# A minibinder at the surface of YbeY

The target was YbeY from Cyanobacteriota, a bacterial endoribonuclease associated with ribosomal RNA maturation. Its binding site spanned several strands and the neighbouring helices and loops, mixing acidic side chains with hydrophobic patches.

Target sequence: MQPVLECEIFVENASGLELPELAIAPWENHLQRWLPELTAALPPADGYELTLRFTTDAEIHNLNHQYRHKDQPTDVLSFAALEDNFASPLPPGEPLYLGDIIVSVETAQRQAQERQHSLQTELGWLVSHGLLHLLGWDHPDEARLIEMLDRQAVLLRNVQLIP

Starting binder, 72 residues: KITRKQLKYLKRVARRALAQGGAMMALARSLFRTRRDNGSEEEDAEEFDEFEGVDPDDEEAFRAFLRRLLAQ

Backbone model:
């Protein structure tokens, strides 16, 4: 019998928008259900933490500029904490912080319209993509991108954000 | 006002920002502005006066704020 994986998820809506698709509890639940599906990519720990922040184009543009030295809007950024402290042992009982997923709701709204699906579905694609990047996934070529998108689709189906 | 979770997260980012600068400092400023401008309405939110008078665009003042935050 497997103990429940302890995941502390902090979701914050800093977009200034009051939309049902941005409700905090559903996103906490989605991420709590996704992390156990990805444990093979995680260092052993007593538990895990991460943060999801819904924000504006202005904020994510500024963060992207500071982080990637790009002066253009982006849809999702991941600040992976594992790159910072991977070699350091954790104190007993302390959860391992995975990092931050930052999503521009304004960009997600435009992308949902362009891609002809719901905002909720678009946010699912962006958040799952950011989660995989937090865990060290990358797509330098098309084969890796396809693999990543396939894994995201499994995650999204598990919480019924796509058929 | 600020919840315990919000304060915990801000302290986590503050520690990384002081150690690494750059993008982590930018994230710390973003969190500061959100907490200052949009205080929590949650039942467990508490008064937090430490934001008063701090200019997040003044690097020295903001770093001093982060150090004070972590000393608590």

The binder met this site with its first two helices. Each round tested a mutation against the parent sequence, the best design up to that point. All structures were modelled, and every statement about binding is a prediction drawn from those models, not a measurement.

## Both helices against the site

We began with Y9P. In the middle of the first helix's contact face, binder Tyr9 lay against target Phe10, Thr51 and Asp100 and hydrogen-bonded to Asp100. Predicted binding was reduced, and the variant could not be placed reliably. Proline lacks a backbone amide hydrogen, so it may have distorted the helix.

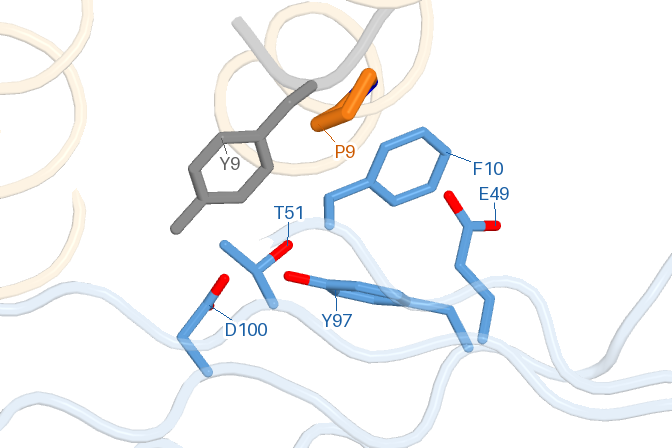
Y9P near target Phe10, Thr51 and Asp100, with the old side chain gray, the new one orange and target residues blue. Each close-up shows one of several predicted models, with close polar atoms joined by dashes; some don't hold up in repeat predictions, and the text doesn't count them.

Next door, K8R replaced a lysine that formed salt bridges with target Glu8 and Glu49. Computed binding went down, and the pose became uncertain. Arginine kept the charge, so perhaps its broader tip fitted this pair of carboxylates less well.

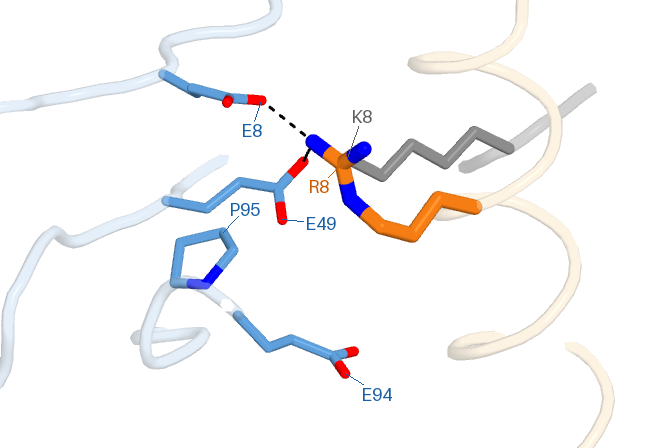
K8R beside target Glu8 and Glu49.

On the second helix, A26F enlarged an alanine resting against target Gln66. The variant ranked worse, with no dependable placement. Alanine allows two helices to approach closely, and a phenyl ring may have crowded them.

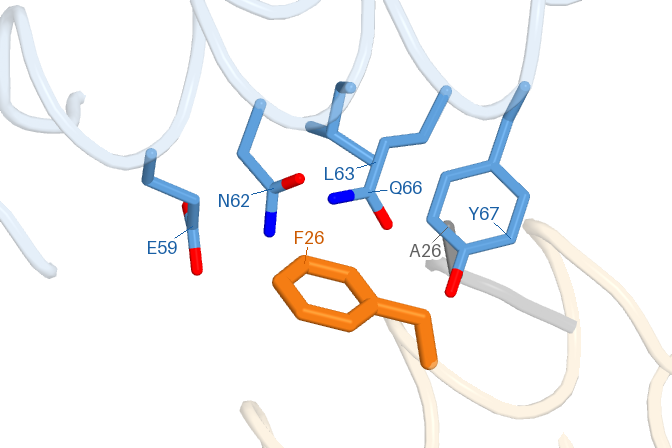
A26F facing target Asn62, Leu63 and Gln66.

Y9E exchanged the tyrosine lying across target Phe10, Thr51 and Asp100 for glutamate. Predicted binding was reduced. The model offered no trustworthy contacts, but a negative charge so near Asp100 would plausibly be repelled.

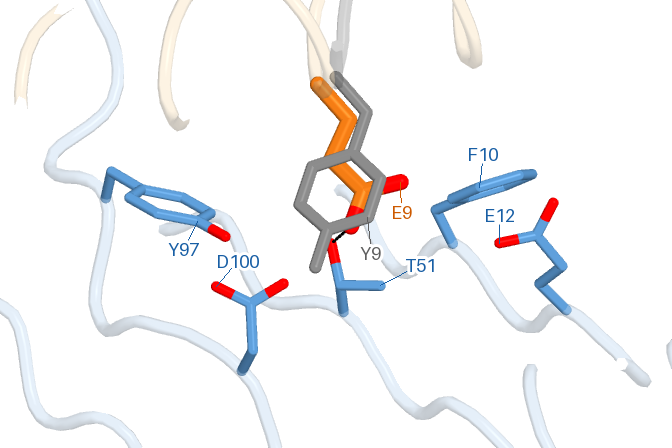
Y9E near target Phe10, Glu12 and Asp100.

Then came L27K, at a second-helix leucine that nestled against target Leu63. Computed binding went down sharply, and no clear binding mode emerged. Lysine probably spoiled a hydrophobic contact while bringing a charge that was costly to shield from water.

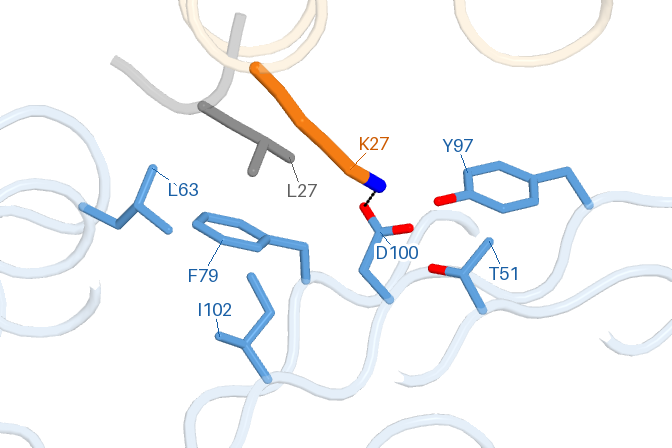
L27K among target Leu63, Phe79 and Asp100.

Back on the first helix, R16Y replaced an arginine that touched target Ala81 and paired with both Asp84 and Asp100. This ranked worse, and its position on the target was unresolved. A neutral tyrosine could not supply those salt bridges, which likely explained the decline.

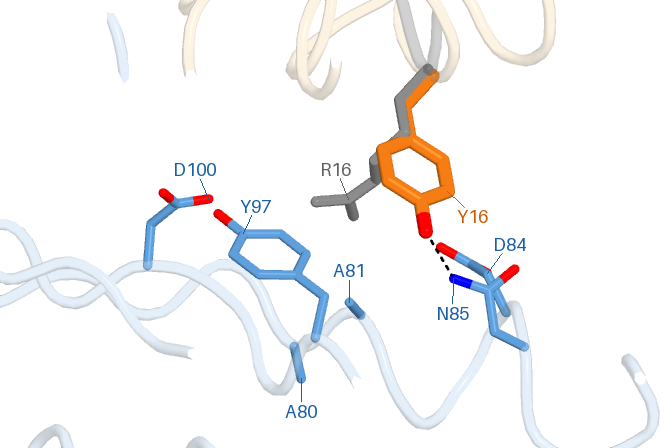
R16Y near target Ala81, Asp84 and Asp100.

## Hydrophobic contacts and the strand face

M24L changed a second-helix methionine that only grazed target Phe79. Predicted binding was essentially unchanged. Leucine settled against Phe79, binder Leu27 reached Phe79 and Asp100, and binder Tyr9 gained a hydrogen bond to target Thr51. The added contacts brought no clear advantage, and the mutation was not kept.

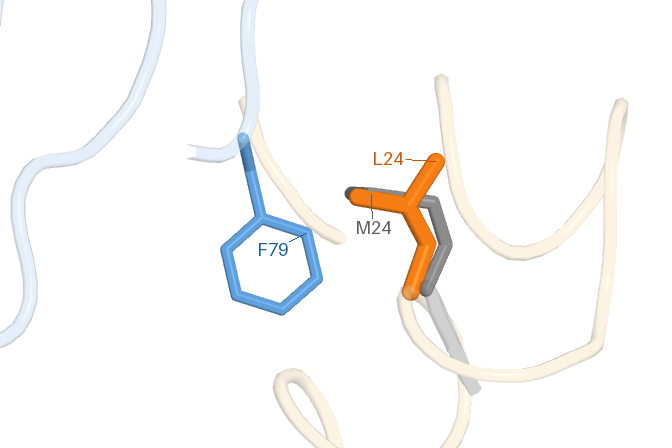
M24L beside target Phe79.

Further along that helix, L31F put a ring where leucine leaned on target Arg53. It ranked about level with the parent sequence and was set aside. Phenylalanine touched target Phe10, Thr51 and Arg53, and binder Lys5 gained polar contacts, but binder Tyr9 lost its hold on Thr51 and Asp100. The gains and losses may have cancelled.

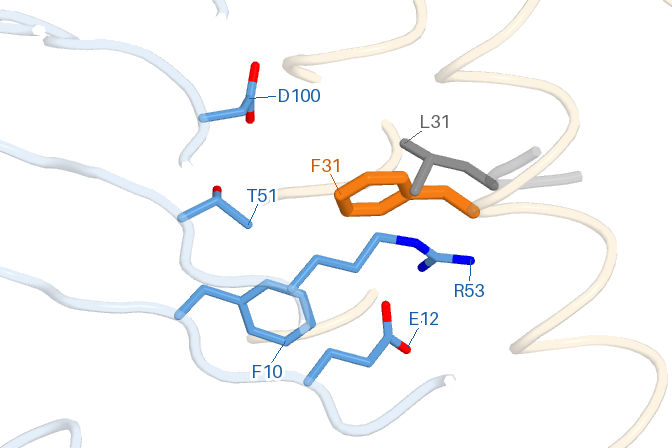
L31F over target Phe10, Thr51 and Arg53.

With L31E, the same leucine beside target Arg53 became an acid. Computed binding went down, leaving no credible pose. Although glutamate can pair with arginine, here it gave up a hydrophobic surface and may have been repelled by nearby target Glu12.

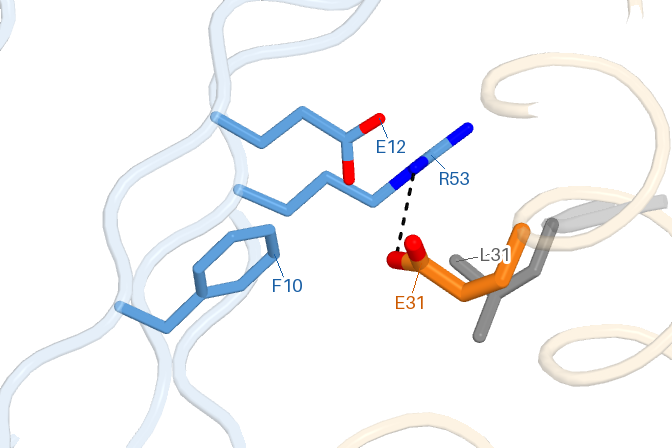
L31E near target Glu12 and Arg53.

Near the start of the first helix, Q6N shortened a glutamine that lay against target Phe10. Predicted binding was reduced, and the docking was uncertain. Asparagine kept the amide but may have lacked the reach, and it is also less comfortable in a helix.

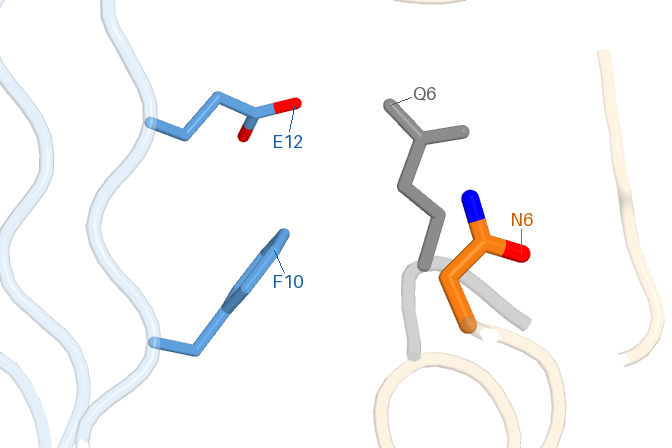
Q6N, laid onto the earlier design's pose, near target Phe10 and Glu12.

Q6I offered target Phe10 a hydrophobic neighbour in place of that glutamine. It too ranked worse and could not be positioned with confidence. Together, the two variants suggested that glutamine's long, flexible, polar side chain suited this spot.

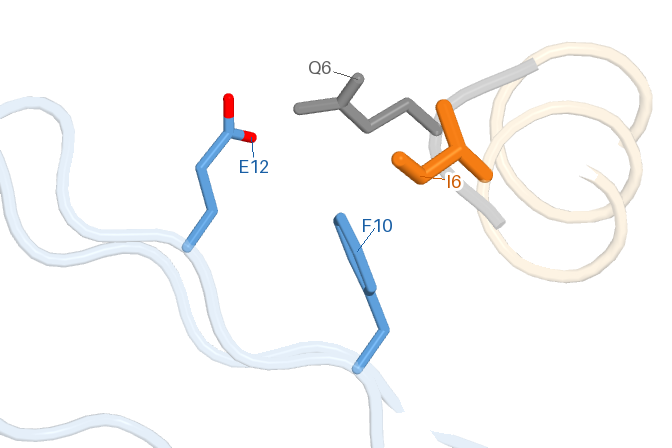
Q6I beside target Phe10 and Glu12.

## Around Glu12, Glu49 and Arg53

T34W, toward the end of the second helix, replaced a threonine that hydrogen-bonded to target Arg53. Computed binding went up. Tryptophan gave up that bond and lay against target Glu12 and Ala14, where a strand runs into a loop. Its broad ring probably covered surface that threonine could not reach. The T34W design became the parent sequence.

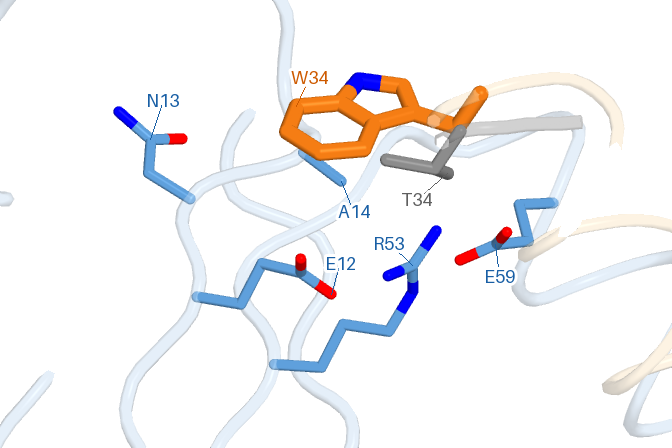
T34W among target Glu12, Ala14 and Arg53.

On this background, R12K changed a first-helix arginine that formed a salt bridge with target Glu49 and rested on Tyr97. The variant ranked worse. Lysine retained both interactions and also packed against Glu49, so the contacts did not explain the drop.

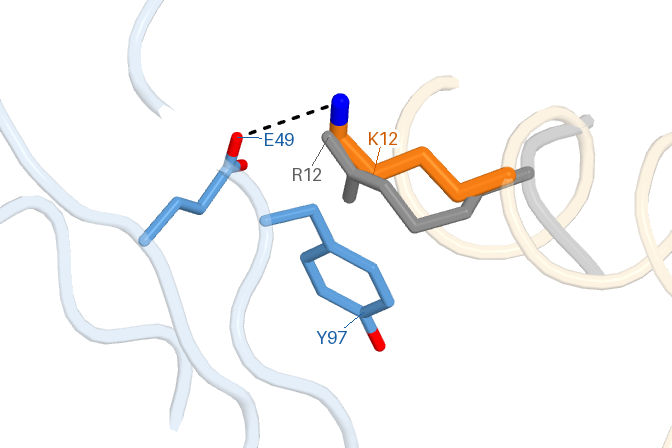
R12K beside target Glu49 and Tyr97.

Y9S cut back the tyrosine that spanned target Phe10, Thr51 and Asp100. Predicted binding was about the same, and the parent sequence stayed. Serine touched only Phe10, while its neighbours adjusted: binder Lys8 packed against target Glu49, binder Arg12 paired with target Glu94, and binder Arg16 traded its Asp100 salt bridge for a hydrogen bond to the Phe79 backbone. These shifts may have compensated for the missing ring.

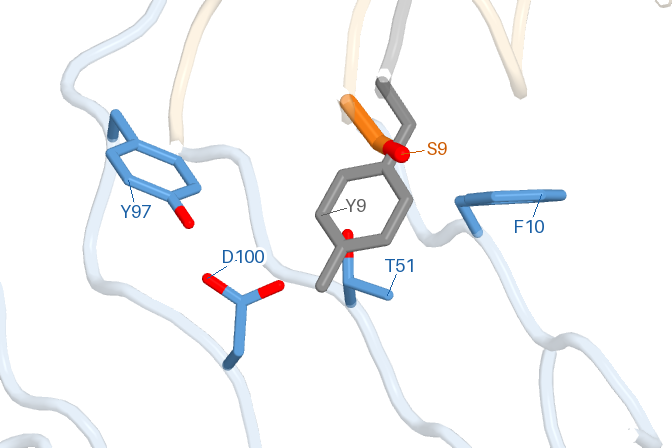
Y9S near target Phe10, Thr51 and Asp100.

L31M swapped the leucine against target Arg53 for a more flexible hydrophobe. Computed binding went down. Methionine only brushed target Glu12 and Arg53, and binder Tyr9 lost its packing against target Asp100, though new contacts appeared along the first helix. Since phenylalanine had been tolerated, firm packing seemed to matter more than hydrophobicity alone.

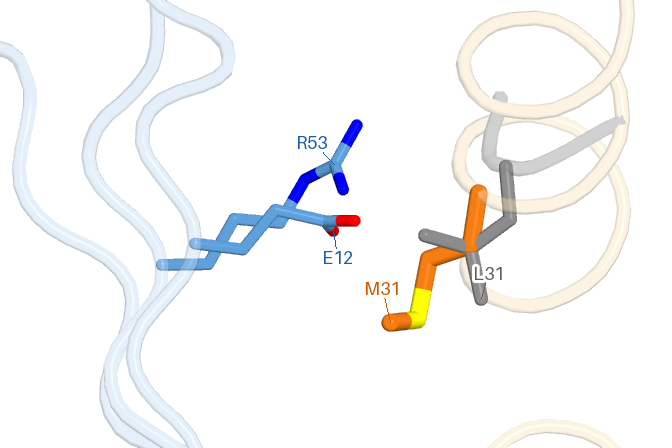
L31M near target Glu12 and Arg53.

R35Y replaced a second-helix arginine that formed a salt bridge with target Glu12. Predicted binding was greatly improved. Tyrosine both hydrogen-bonded to Glu12 and packed against it, while binder Trp34 lost its own contact there. The ring likely offered a snugger fit while preserving a polar partner for the acid. It also removed a positive charge that had sat near target Arg53 in the starting design. The parent sequence now carried T34W/R35Y.

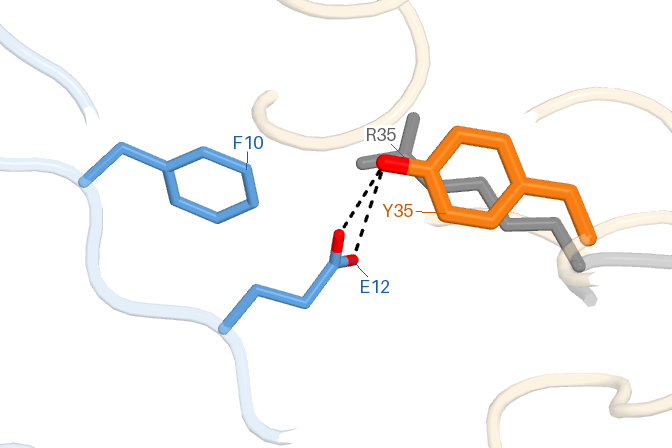
R35Y beside target Phe10 and Glu12.

## The first helix and Asp100

V13H altered a valine that made only glancing contact with target Asp100. It ranked worse. Histidine hydrogen-bonded to Asp100, but binder Tyr9 no longer packed against that residue, and binder Arg16 lost contact with target Ala81. The larger side chain apparently made its bond at its neighbours' expense.

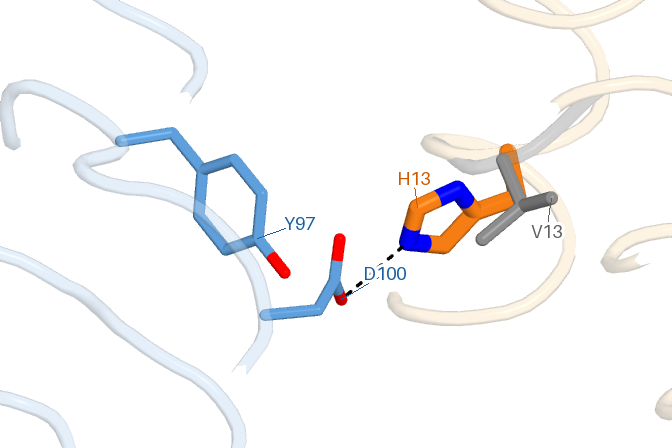
V13H near target Tyr97 and Asp100.

Y9R placed a positive charge where tyrosine touched target Phe10 and Thr51 and bonded to Asp100. Computed binding went down steeply. Arginine still packed on Phe10 and Thr51, hydrogen-bonded to Thr51, and formed salt bridges with target Glu12 and Asp100. However, it came close to target Arg53, and binder Gln6 lost a hydrogen bond to Glu12. Repulsion and the cost of burying a charge may have outweighed the new pairings.

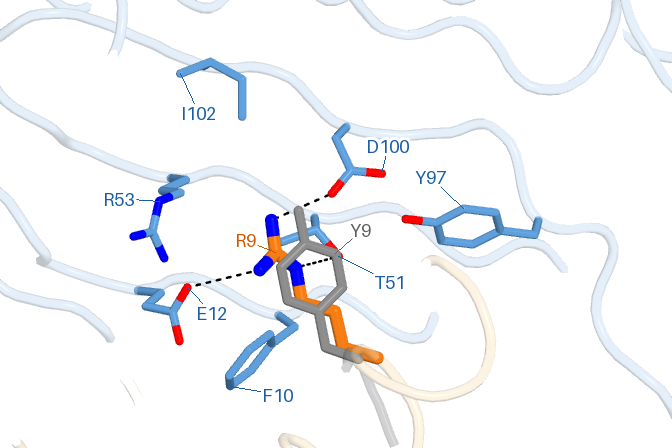
Y9R among target Glu12, Thr51, Arg53 and Asp100.

R16Y was tried again on the T34W/R35Y background, where the arginine still touched target Ala81 and bridged Asp84 and Asp100. This time it ranked far worse. Tyrosine merely skimmed target Ala81 and Tyr97, and a new contact between binder Leu27 and target Phe79 did not make up for it. The lost salt bridges were again the likely cause.

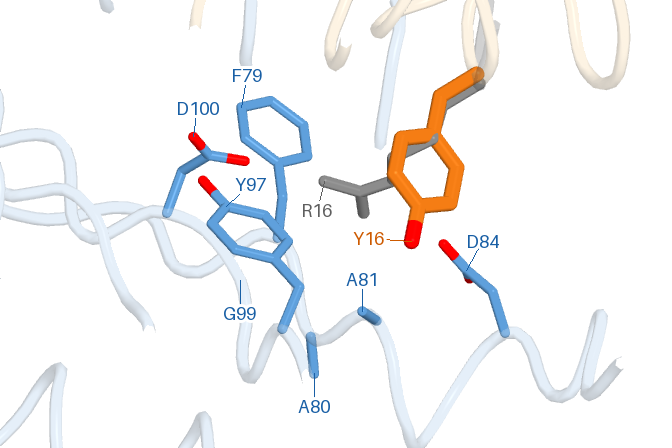
R16Y near target Ala81, Asp84, Tyr97 and Asp100.

## The whole interface

The best design overall was T34W/R35Y, which ranked far better than the start and had a confidently predicted interface.

Final binder: KITRKQLKYLKRVARRALAQGGAMMALARSLFRWYRDNGSEEEDAEEFDEFEGVDPDDEEAFRAFLRRLLAQ

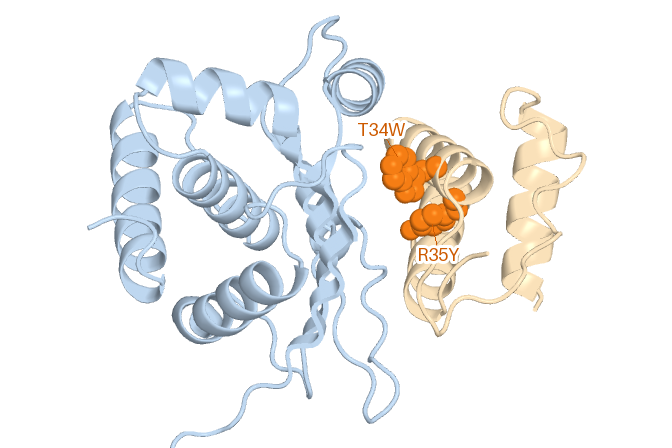
The final complex, with the target pale blue, the binder pale orange and the side chains changed by T34W/R35Y as orange spheres.

So what did this target want? On the binder's first helix, the predictions favored positive charges facing the acidic patch: Lys8 toward target Glu8 and Glu49, Arg12 toward Glu49, and especially Arg16 toward Asp84 and Asp100. Even exchanging lysine and arginine at positions 8 and 12 was unfavorable. Binder Gln6 was best left alone, and position 9 accepted neutral tyrosine or serine over target Phe10, but not proline or either charge tested.

On the second helix, the predictions favored a small residue at 26 against target Gln66, a hydrophobic leucine at 27 against Leu63, and leucine or phenylalanine at 31 against Arg53. The gains came from aromatics: binder Trp34 against target Ala14, and binder Tyr35 packing on and bonding to target Glu12. The changes to avoid were charges at hydrophobic contacts, added bulk at 13 or 26, and new polar bonds that displaced the contacts around them.